Researcher: The target is the putative uncharacterized protein YgeO from Escherichia coli: MSGNIGANPINNWNLLPLICLLSGCHFYRERFAERGFFYKVPDVLRDYLSAIPLEINEKARYKPGIANYHNIITCGFSTLLPYIRQQPLAMQQRFNLLFPDFVDHIQSPLPLASTLLERITFYAKKNRDELDKISCKWCCD

The starting antibody Fv, with heavy (HC) and light (LC) chains each numbered sequentially, is: VH: EVQLVQSGAEVKKPGSSVKVSCKASGYDFEFELVHWVRQAPGQGLEWIGEIFYGNDSTKYNQKFKDRATLTVDKSTSTAYMELSSLRSEDTAVYYCARSIPGFMGKLREVWGQGTLVTVSS VL: DIQMTQSPSSVSASVGDRVTITCKASQSIVGRFAWYQQKPGKSPKLLIYKAGNLQSGVPSRFSDSGSGTDFTLTISSLQPEDFATYFCQQRTSTSVTFGGGTKVEIK

Modelled complex:
């Protein structure tokens, strides 16, 4: 059944890829300012990062690597792991299929405060149409 | 551009082991997934397993789980597949393939040229 | 384990023909599905990854469709360079399975 009521991202199954992207971007915001990546940051992501700043204690918990799709999604998926692992194994396997194949190897959780995950989920829901456009472009051509 | 270069062809006796290397150039391989696939002569493709550079996590086809070992050496950007207790049925071309992160979310997959392993008396 | 049954095993066709290749999965799973092309003596090449996502440099005459257990690859107008063997692939959380392959020969 559902794990944490209210803050549980599993209750928004169709938004999980977007929540994953936003969670990863949360920790990679400093990398977005770097010259090579900066030109590709859509306005909706810039607005998101302004609305949900990185806290000092969160900054100390994760050191971002090189900004690329794999690393951002790895980070974001790690924030979802605590919630995914509360589900039956069959559901966990189905959730992983929403993501690229490499997430099957991600084992170390990076827990977020439930209040932060709630804000990310709300932002994803409110801005779904715009985020879907960039998510498709970032994942595909 | 990323290229994958595999070690050369090998002839092995039954019961021995083979270790095929797969060296990449051009990119930082943090958090990349490397797949290993083989193809016996005139046959289709068979997945052996995969290893994730980010944490060295592996998954194996159950057929190979007791005989195959996948490793990576990040300092040389080289992945290895070792297959032990070789049999004539292991004669095949062995391929490595890597998922390469593309800028702005584009996913690309690059394959090595293949390594022929022949197992014969 | 998912079994992938690919058909036909071979097809002989003329340039300009529409060619359809099918794969049937033994279980209905929403999953990571792909199509590969392999020319003689060459490594496999990824054509399509997760329905509708053509890889860079793959001509638009290649398309796929399907869900559940039935998947198809279509070449809308066969060209001489499409002479190759085609494989489907499905990934679950525990395994990766390829279809048996379909050899496309120019008549």
């Amino acid at each position: 059944m559902s794990g944490n009521i209210g803050a549980n991202p599993i209750n928004n199954w169709n938004l999980l890829p977007l929540i994953c992207l936003l969670s990863g971007c949360h920790f990679y915001r400093e990398r977005f300012a770097e010259r090579g990546f900066f030109y590709k940051v859509p306005d909706v992501l810039r607005d998101y990062l302004s609305a949900i700043p990185l806290e000092i204690n969160e900054k100390a918990r994760y050191k971002p690597g090189i900004a690329n799709y794999h690393n951002i999604i790895t980070c974001g998926f790690s924030t979802l792991l605590p919630y995914i692992r509360q589900q039956p194994l069959a559901m966990q396997q189905r959730f992983n299929l929403l993501f690229p194949d490499f997430v099957d190897h991600i084992q170390s959780p990076l827990p977020l405060a439930s209040t932060l995950l709630e804000r990310i989920t709300f932002y994803a829901k409110k801005n779904r149409d715009e985020l879907d456009k960039i998510s498709c472009k970032w994942c595909c051509d | 551009e990323v290229q994958l270069v595999q070690s050369g062809a090998e002839v092995k006796k039954p019961g021995s082991s083979v270790k095929v290397s797969c060296k990449a150039s051009g990119y930082d391989f943090e958090f990349e997934l490397v797949h290993w696939v083989r193809q016996a002569p005139g046959q289709g493709l068979e997945w052996i397993g995969e290893i994730f550079y980010g944490n060295d996590s592996t998954k194996y086809n159950q057929k190979f789980k007791d005989r195959a070992t996948l490793t990576v050496d990040k300092s040389t950007s080289t992945a290895y597949m070792e297959l032990s207790s070789l049999r004539s049925e292991d004669t095949a071309v062995y391929y490595c393939a890597r998922s390469i992160p593309g800028f702005m979310g584009k996913l690309r997959e690059v394959w090595g040229q293949g390594t022929l392993v022949t197992v014969s008396s | 384990d998912i079994q992938m049954t690919q058909s036909p095993s071979s097809v002989s066709a003329s340039v300009g023909d529409r060619v359809t290749i099918t794969c049937k999965a033994s279980q209905s799973i929403v999953g990571r599905f792909a199509w590969y092309q392999q020319k003689p003596g060459k490594s496999p090449k990824l054509l399509i990854y997760k329905a509708g996502n053509l890889q860079s440099g793959v001509p638009s005459r290649f398309s796929d469709s399907g869900s559940g257990t039935d998947f198809t690859l279509t070449i809308s107008s066969l060209q001489p360079e499409d002479f190759a063997t085609y494989f489907c692939q499905q990934r679950t959380s525990t395994s990766v399975t390829f279809g048996g392959g379909t050899k496309v020969e120019i008549k």

Modeller: All structures and binding outcomes here are computed predictions, not measurements.

Researcher: What does LC R32K do?

Modeller: LC R32, in CDR-L1, hydrogen-bonds to the target's backbone at N96, F99 and P100, touches L97 and D101, and forms a salt bridge with D104. With lysine, predicted affinity is far higher, making this variant the running best. The pose shifts: lysine keeps the target L97 and F99 contacts but pairs with D101, which also gains a hydrogen bond from LC Y49. Better engagement of that acidic side chain may explain the gain.

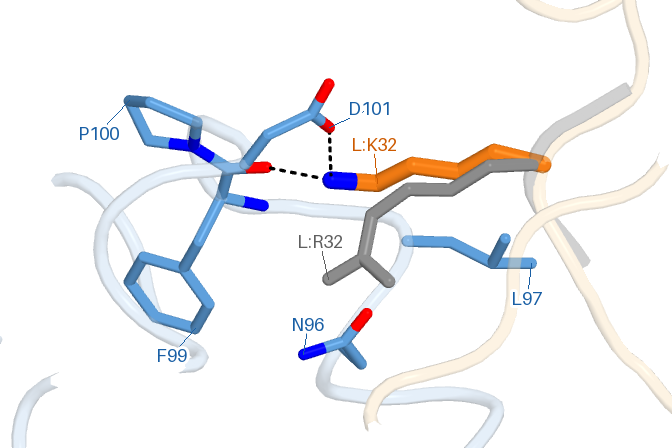
LC R32K near target L97, F99 and D101, with the old binder laid onto the new pose, the old side chain gray, the new orange and target residues blue. The close-ups each come from a single predicted structure, whose polar contacts are dashed; the text counts only contacts that most of the models share.

Researcher: What about HC L33I with HC V34I?

Modeller: In CDR-H1, HC L33 rests against target D101, F102 and H105, while HC V34 has no stable contact. The variant scores about level with the running best and is set aside. HC I33 touches the same residues and HC I34 stays out of contact, so similar hydrophobic side chains seem to do the same job.

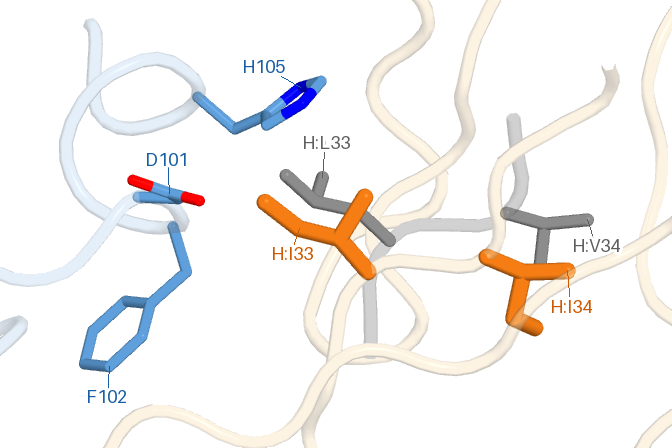
HC L33I and HC V34I with target D101, F102 and H105.

Researcher: And HC F103Y, in CDR-H3?

Modeller: The phenylalanine lies against target Y69 and C139. Tyrosine scores slightly above it and is carried forward. Its ring meets target S135, C136 and C139, and it hydrogen-bonds to the backbone of D132. The hydroxyl plausibly adds a modest polar anchor.

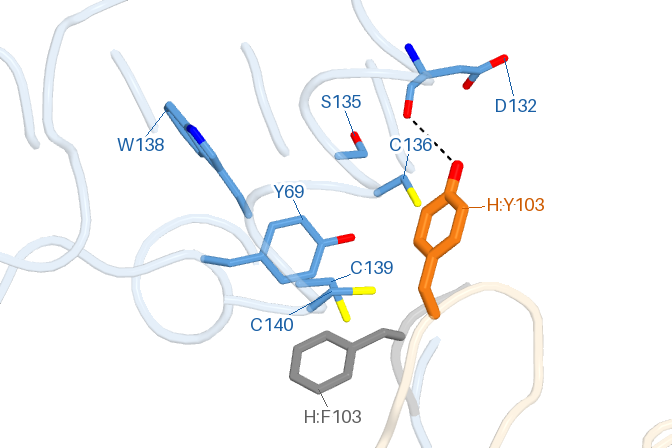
HC F103Y with target Y69, D132, S135, C136 and C139.

Researcher: How does LC Y49K fare?

Modeller: This framework tyrosine touches target D101 and hydrogen-bonds to it. Predicted affinity is essentially unchanged, so tyrosine stays. Lysine forms a salt bridge with target D101, but HC P101 loses its packing against target P100 and F102. The gains and losses may cancel.

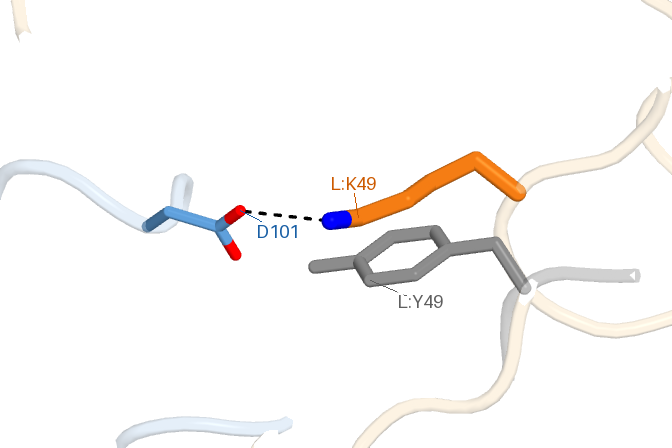
LC Y49K with target D101.

Researcher: What happens with HC G54K and HC S57D, in CDR-H2?

Modeller: HC G54 has no stable contact, while HC S57 sits against target H105 and bonds to it through both backbone and side chain. The pair scores far below the running best and is dropped. HC K54 hydrogen-bonds to target Y62, and HC D57 to target H105 and Q107, but the backbone bond to H105 disappears. Aspartate may fit poorly here, though the two edits are not separated.

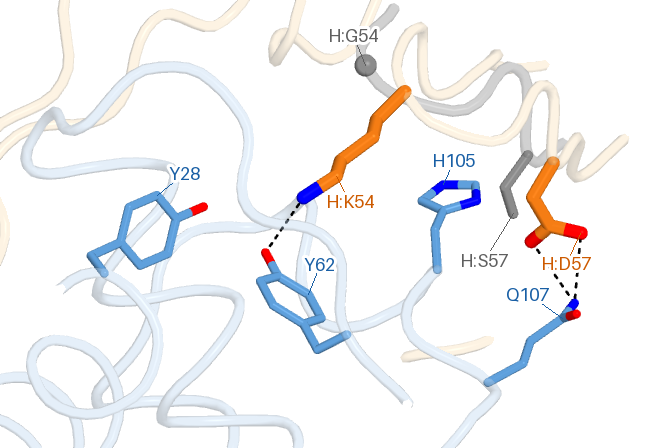
HC G54K and HC S57D with target Y62, H105 and Q107.

Researcher: And HC L107K with HC R108K?

Modeller: Neither original CDR-H3 residue holds a steady contact with the target. This variant outperforms the running best in silico, and both edits are kept. HC K107 forms a salt bridge with target D101, while HC K108 only grazes target C140 and D141. The added charge pair is a plausible cause, but this comparison alone cannot assign credit.

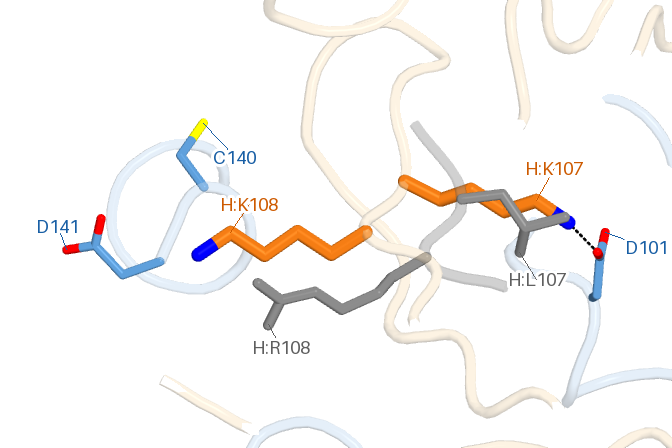
HC L107K and HC R108K with target D101, C140 and D141.

Researcher: What does HC Y103P change?

Modeller: In the running best, the tyrosine lies against target S135 and C136. Proline scores about the same and is not adopted. It contacts target C136, C139 and C140, suggesting that a compact nonpolar ring can also cover this cysteine-rich patch.

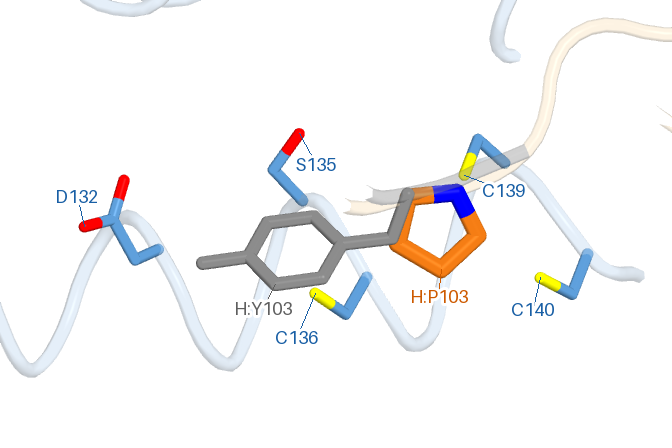
HC Y103P with target S135, C136, C139 and C140.

Researcher: What about HC E50S?

Modeller: This CDR-H2 glutamate touches target H105 and hydrogen-bonds to it. Predicted affinity is far lower with serine, so glutamate remains. The variant has no reliable modelled pose, leaving its contacts unknown. Serine is uncharged and probably too short to replace the interaction with the histidine.

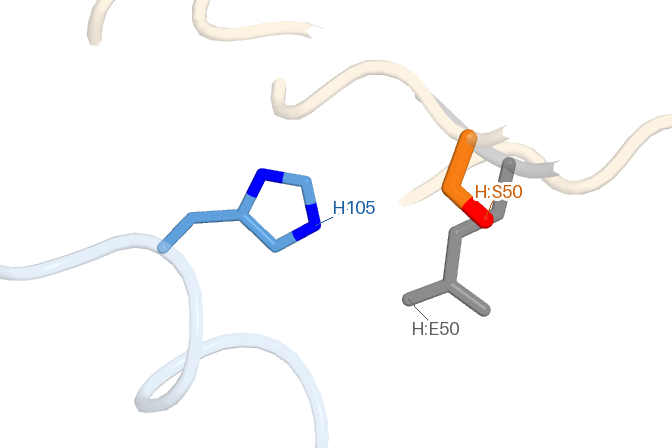
HC E50S with target H105.

Researcher: How about HC S57D with HC M104F?

Modeller: HC S57 hydrogen-bonds to target H105, and HC M104, in CDR-H3, has no lasting contact. The combination underperforms in silico and is discarded. Aspartate keeps the bonds to target H105 and adds Q107, while phenylalanine reaches target P17, L98, F99 and P100. LC R91 loses its bond to the backbone of target D101, but the contacts do not clearly explain the decline.

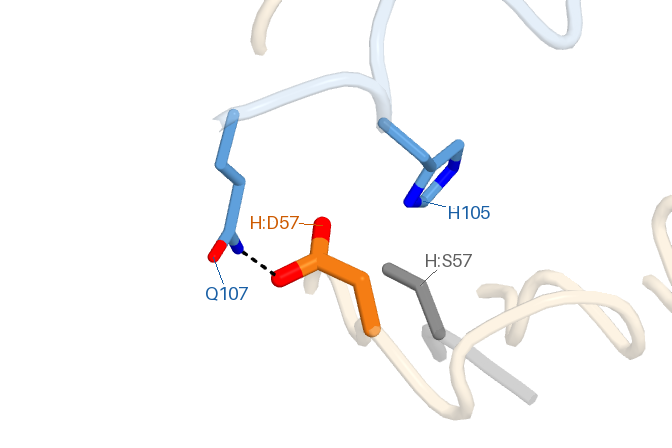
HC S57D with target H105 and Q107.

Researcher: And HC Y103F together with LC K32R?

Modeller: HC Y103 touches target S135 and C136, while LC K32 contacts target L97, bonds to the F99 backbone and pairs with D101. Predicted affinity is lower, so neither reversion is kept. Phenylalanine moves to target P17, I73, F99 and P100. Arginine pairs with target D104 instead of D101, which also loses its bond from LC Y49. Either rearrangement could be responsible.

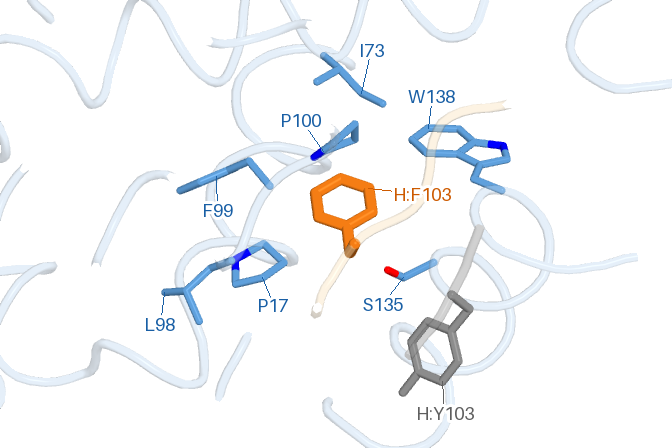
HC Y103F with target P17, I73, F99, P100 and S135, with the old binder laid onto the new pose.

Researcher: What does HC K107L do alone?

Modeller: The lysine forms a salt bridge with target D101. Leucine scores below it, so lysine stays. Leucine makes no stable target contact, and because HC K108 is still present, this variant isolates the value of HC K107, most likely its charge pairing.

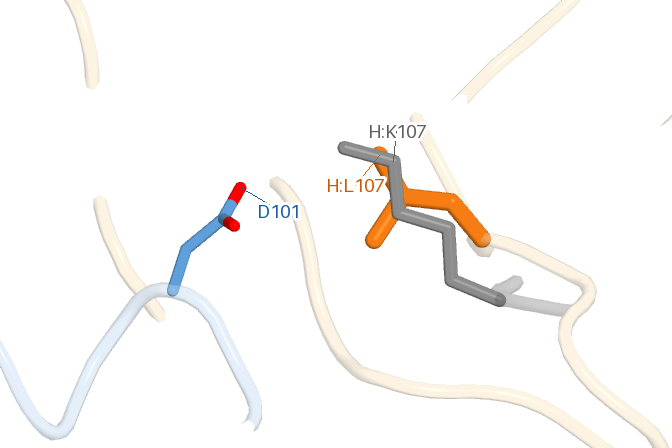
HC K107L with target D101.

Researcher: What about HC L33I with LC K32R?

Modeller: HC L33 meets target D101, F102 and H105, and LC K32 engages target L97, F99 and D101. The variant underperforms by a wide margin in silico and is dropped. Isoleucine keeps leucine's partners, but arginine again pairs with target D104 instead of D101, and HC S57 loses its backbone bond to target H105. Together, these conservative edits may disturb both anchoring points.

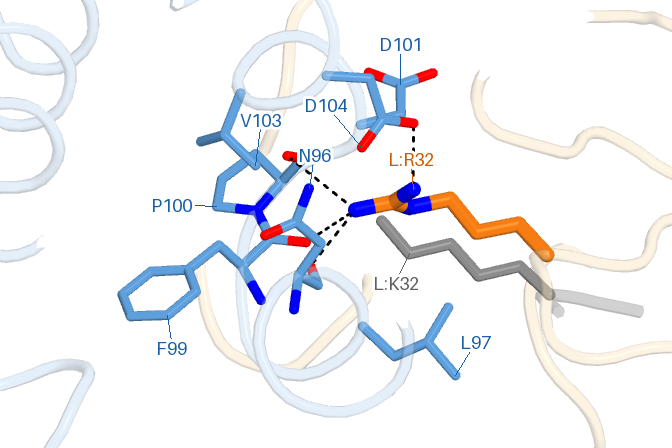
LC K32R with target N96, L97, F99, D101 and D104.

Researcher: And HC V34I with HC G54K?

Modeller: Neither original residue touches the target consistently. Predicted affinity is higher, and the pair joins the running best. HC K54 hydrogen-bonds to target N71. HC I34 still makes no stable contact, but nearby HC F29 and HC F31 gain packing against target H70 and F102, respectively. The new bond or a subtle loop adjustment could help, though neither edit is isolated. Each appeared earlier in a pair that brought no gain, so context seems to matter.

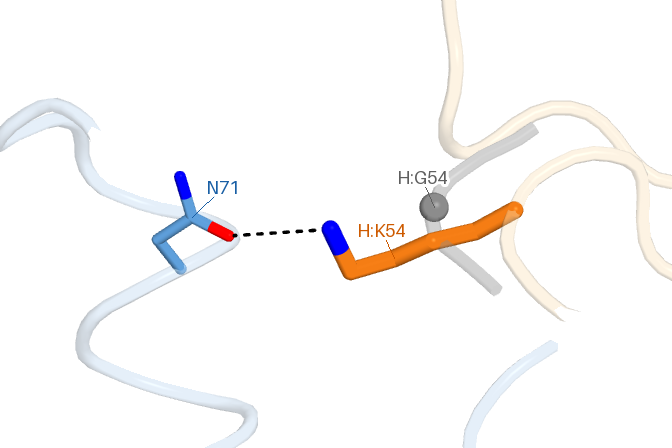
HC G54K with target N71.

Researcher: How does LC K32R behave alone on this background?

Modeller: The lysine still contacts target L97, F99 and D101. Arginine scores about level with it, and lysine is retained. Here arginine forms salt bridges with both target D101 and D104. Preserving the D101 pairing may be why it is tolerated, so lysine's advantage appears to depend on its surroundings.

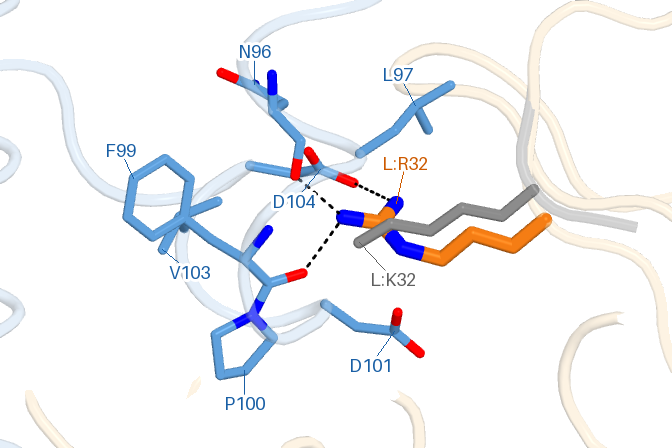
LC K32R with target L97, F99, D101 and D104.

Researcher: What comes of HC F31Y?

Modeller: This CDR-H1 phenylalanine sits against target H70, N71 and F102. Predicted affinity hardly moves, and the edit is left out. Tyrosine keeps those contacts and hydrogen-bonds to target N71, T74 and the H70 backbone, while HC K54 loses its bond to target N71. That loss, plus the cost of taking a hydroxyl out of water, may offset the new bonds.

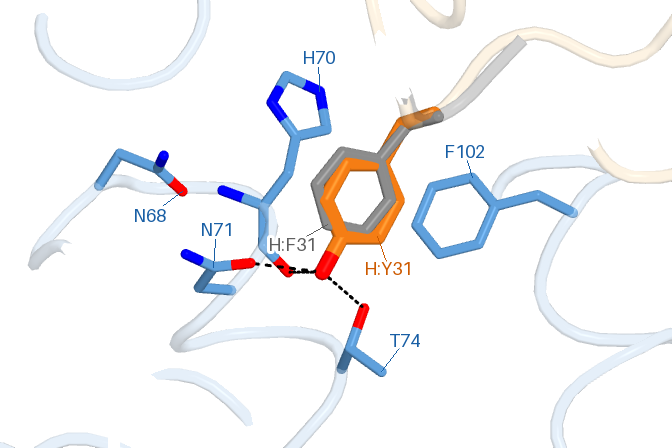
HC F31Y with target H70, N71, T74 and F102.

Researcher: And LC K32I with LC T92R?

Modeller: LC K32 engages target L97, F99 and D101, while LC T92, in CDR-L3, only brushes target D104. The variant roughly ties with the running best, which stands. Both new side chains make only glancing contact, but LC K50 now lies against target L97 and bonds to the F99 backbone. That lysine may be taking over part of the lost one's role.

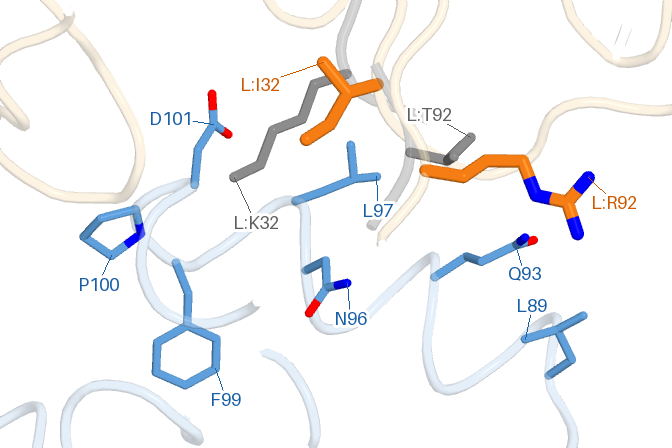
LC K32I and LC T92R with target L89, Q93, N96, L97 and D101.

Researcher: What about HC G102V?

Modeller: This CDR-H3 glycine just grazes target C139. Predicted affinity is about the same, so glycine stays. Valine makes the same marginal contact, suggesting that its extra bulk finds little to grip.

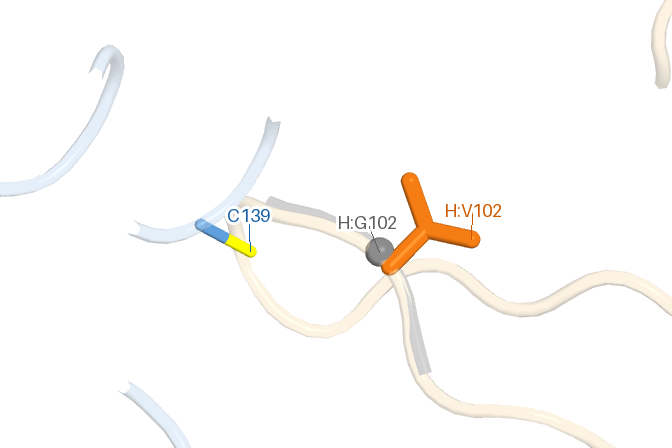
HC G102V with target C139.

Researcher: How does HC I100V fare with LC K32R?

Modeller: HC I100, in CDR-H3, has no stable contact, and LC K32 holds target L97, F99 and D101. This variant scores below the running best and is not kept. Valine reaches target H70, and arginine pairs with target D101 and D104. However, HC L33, HC K54 and HC P101 lose contacts with target H105, N71 and F102, respectively. Since arginine alone is neutral here, the valine or the combination probably unsettles the heavy chain's fit.

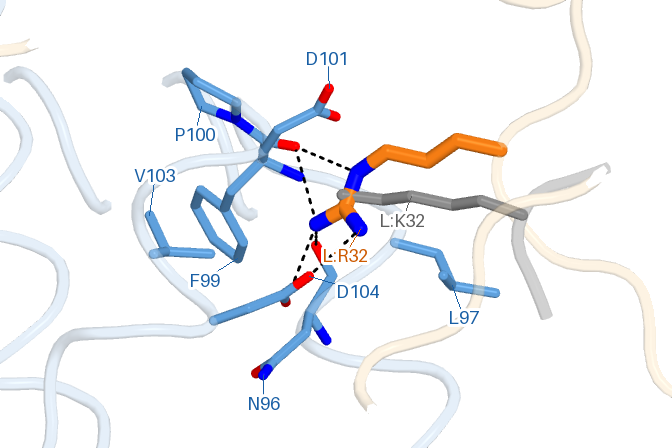
LC K32R with target N96, F99, D101 and D104.

Researcher: Which design is best overall?

Modeller: It carries LC R32K with HC V34I, G54K, F103Y, L107K and R108K. Its predicted affinity is far higher than the starting design's, and its interface is modelled with confidence: VH: EVQLVQSGAEVKKPGSSVKVSCKASGYDFEFELIHWVRQAPGQGLEWIGEIFYKNDSTKYNQKFKDRATLTVDKSTSTAYMELSSLRSEDTAVYYCARSIPGYMGKKKEVWGQGTLVTVSS VL: DIQMTQSPSSVSASVGDRVTITCKASQSIVGKFAWYQQKPGKSPKLLIYKAGNLQSGVPSRFSDSGSGTDFTLTISSLQPEDFATYFCQQRTSTSVTFGGGTKVEIK

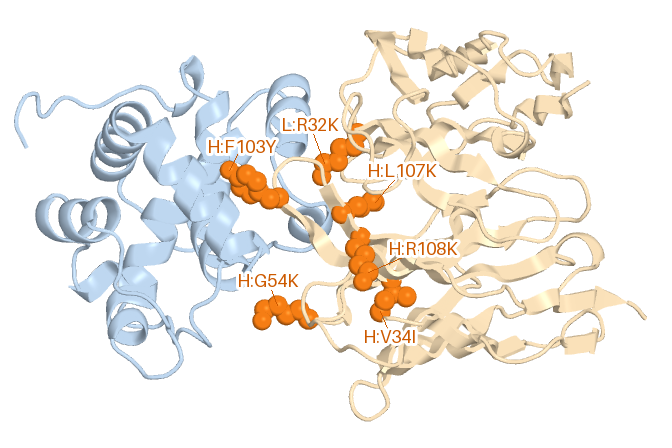
The whole final complex, with the target pale blue, the binder pale orange and side chains that differ from the start as orange spheres.

Researcher: What does this target want from a binder?

Modeller: The predictions favor positive charge around target D101, supplied by LC K32, LC R91 and HC K107, with a hydrogen bond from LC Y49. At target H105, they favor glutamate at HC 50 and serine at HC 57 as hydrogen-bond partners, with hydrophobic HC L33 and HC F52 covering both F102 and H105.

Around that core, the favored design places an aromatic ring at HC 31 against target H70 and N71, and lysine at HC 54 within reach of N71. At HC 103, facing target C136 and C139, tyrosine is slightly preferred to phenylalanine, and proline does about as well as tyrosine.

The predictions argue against shortening HC E50 to serine or replacing HC K107 with leucine. HC S57D and LC K32R call for caution, since every pair containing either underperforms in silico, although the arginine alone is tolerated in the best design. Extra contacts at the edges do not reliably raise predicted affinity, so preserving the interactions around target D101 and H105 comes first.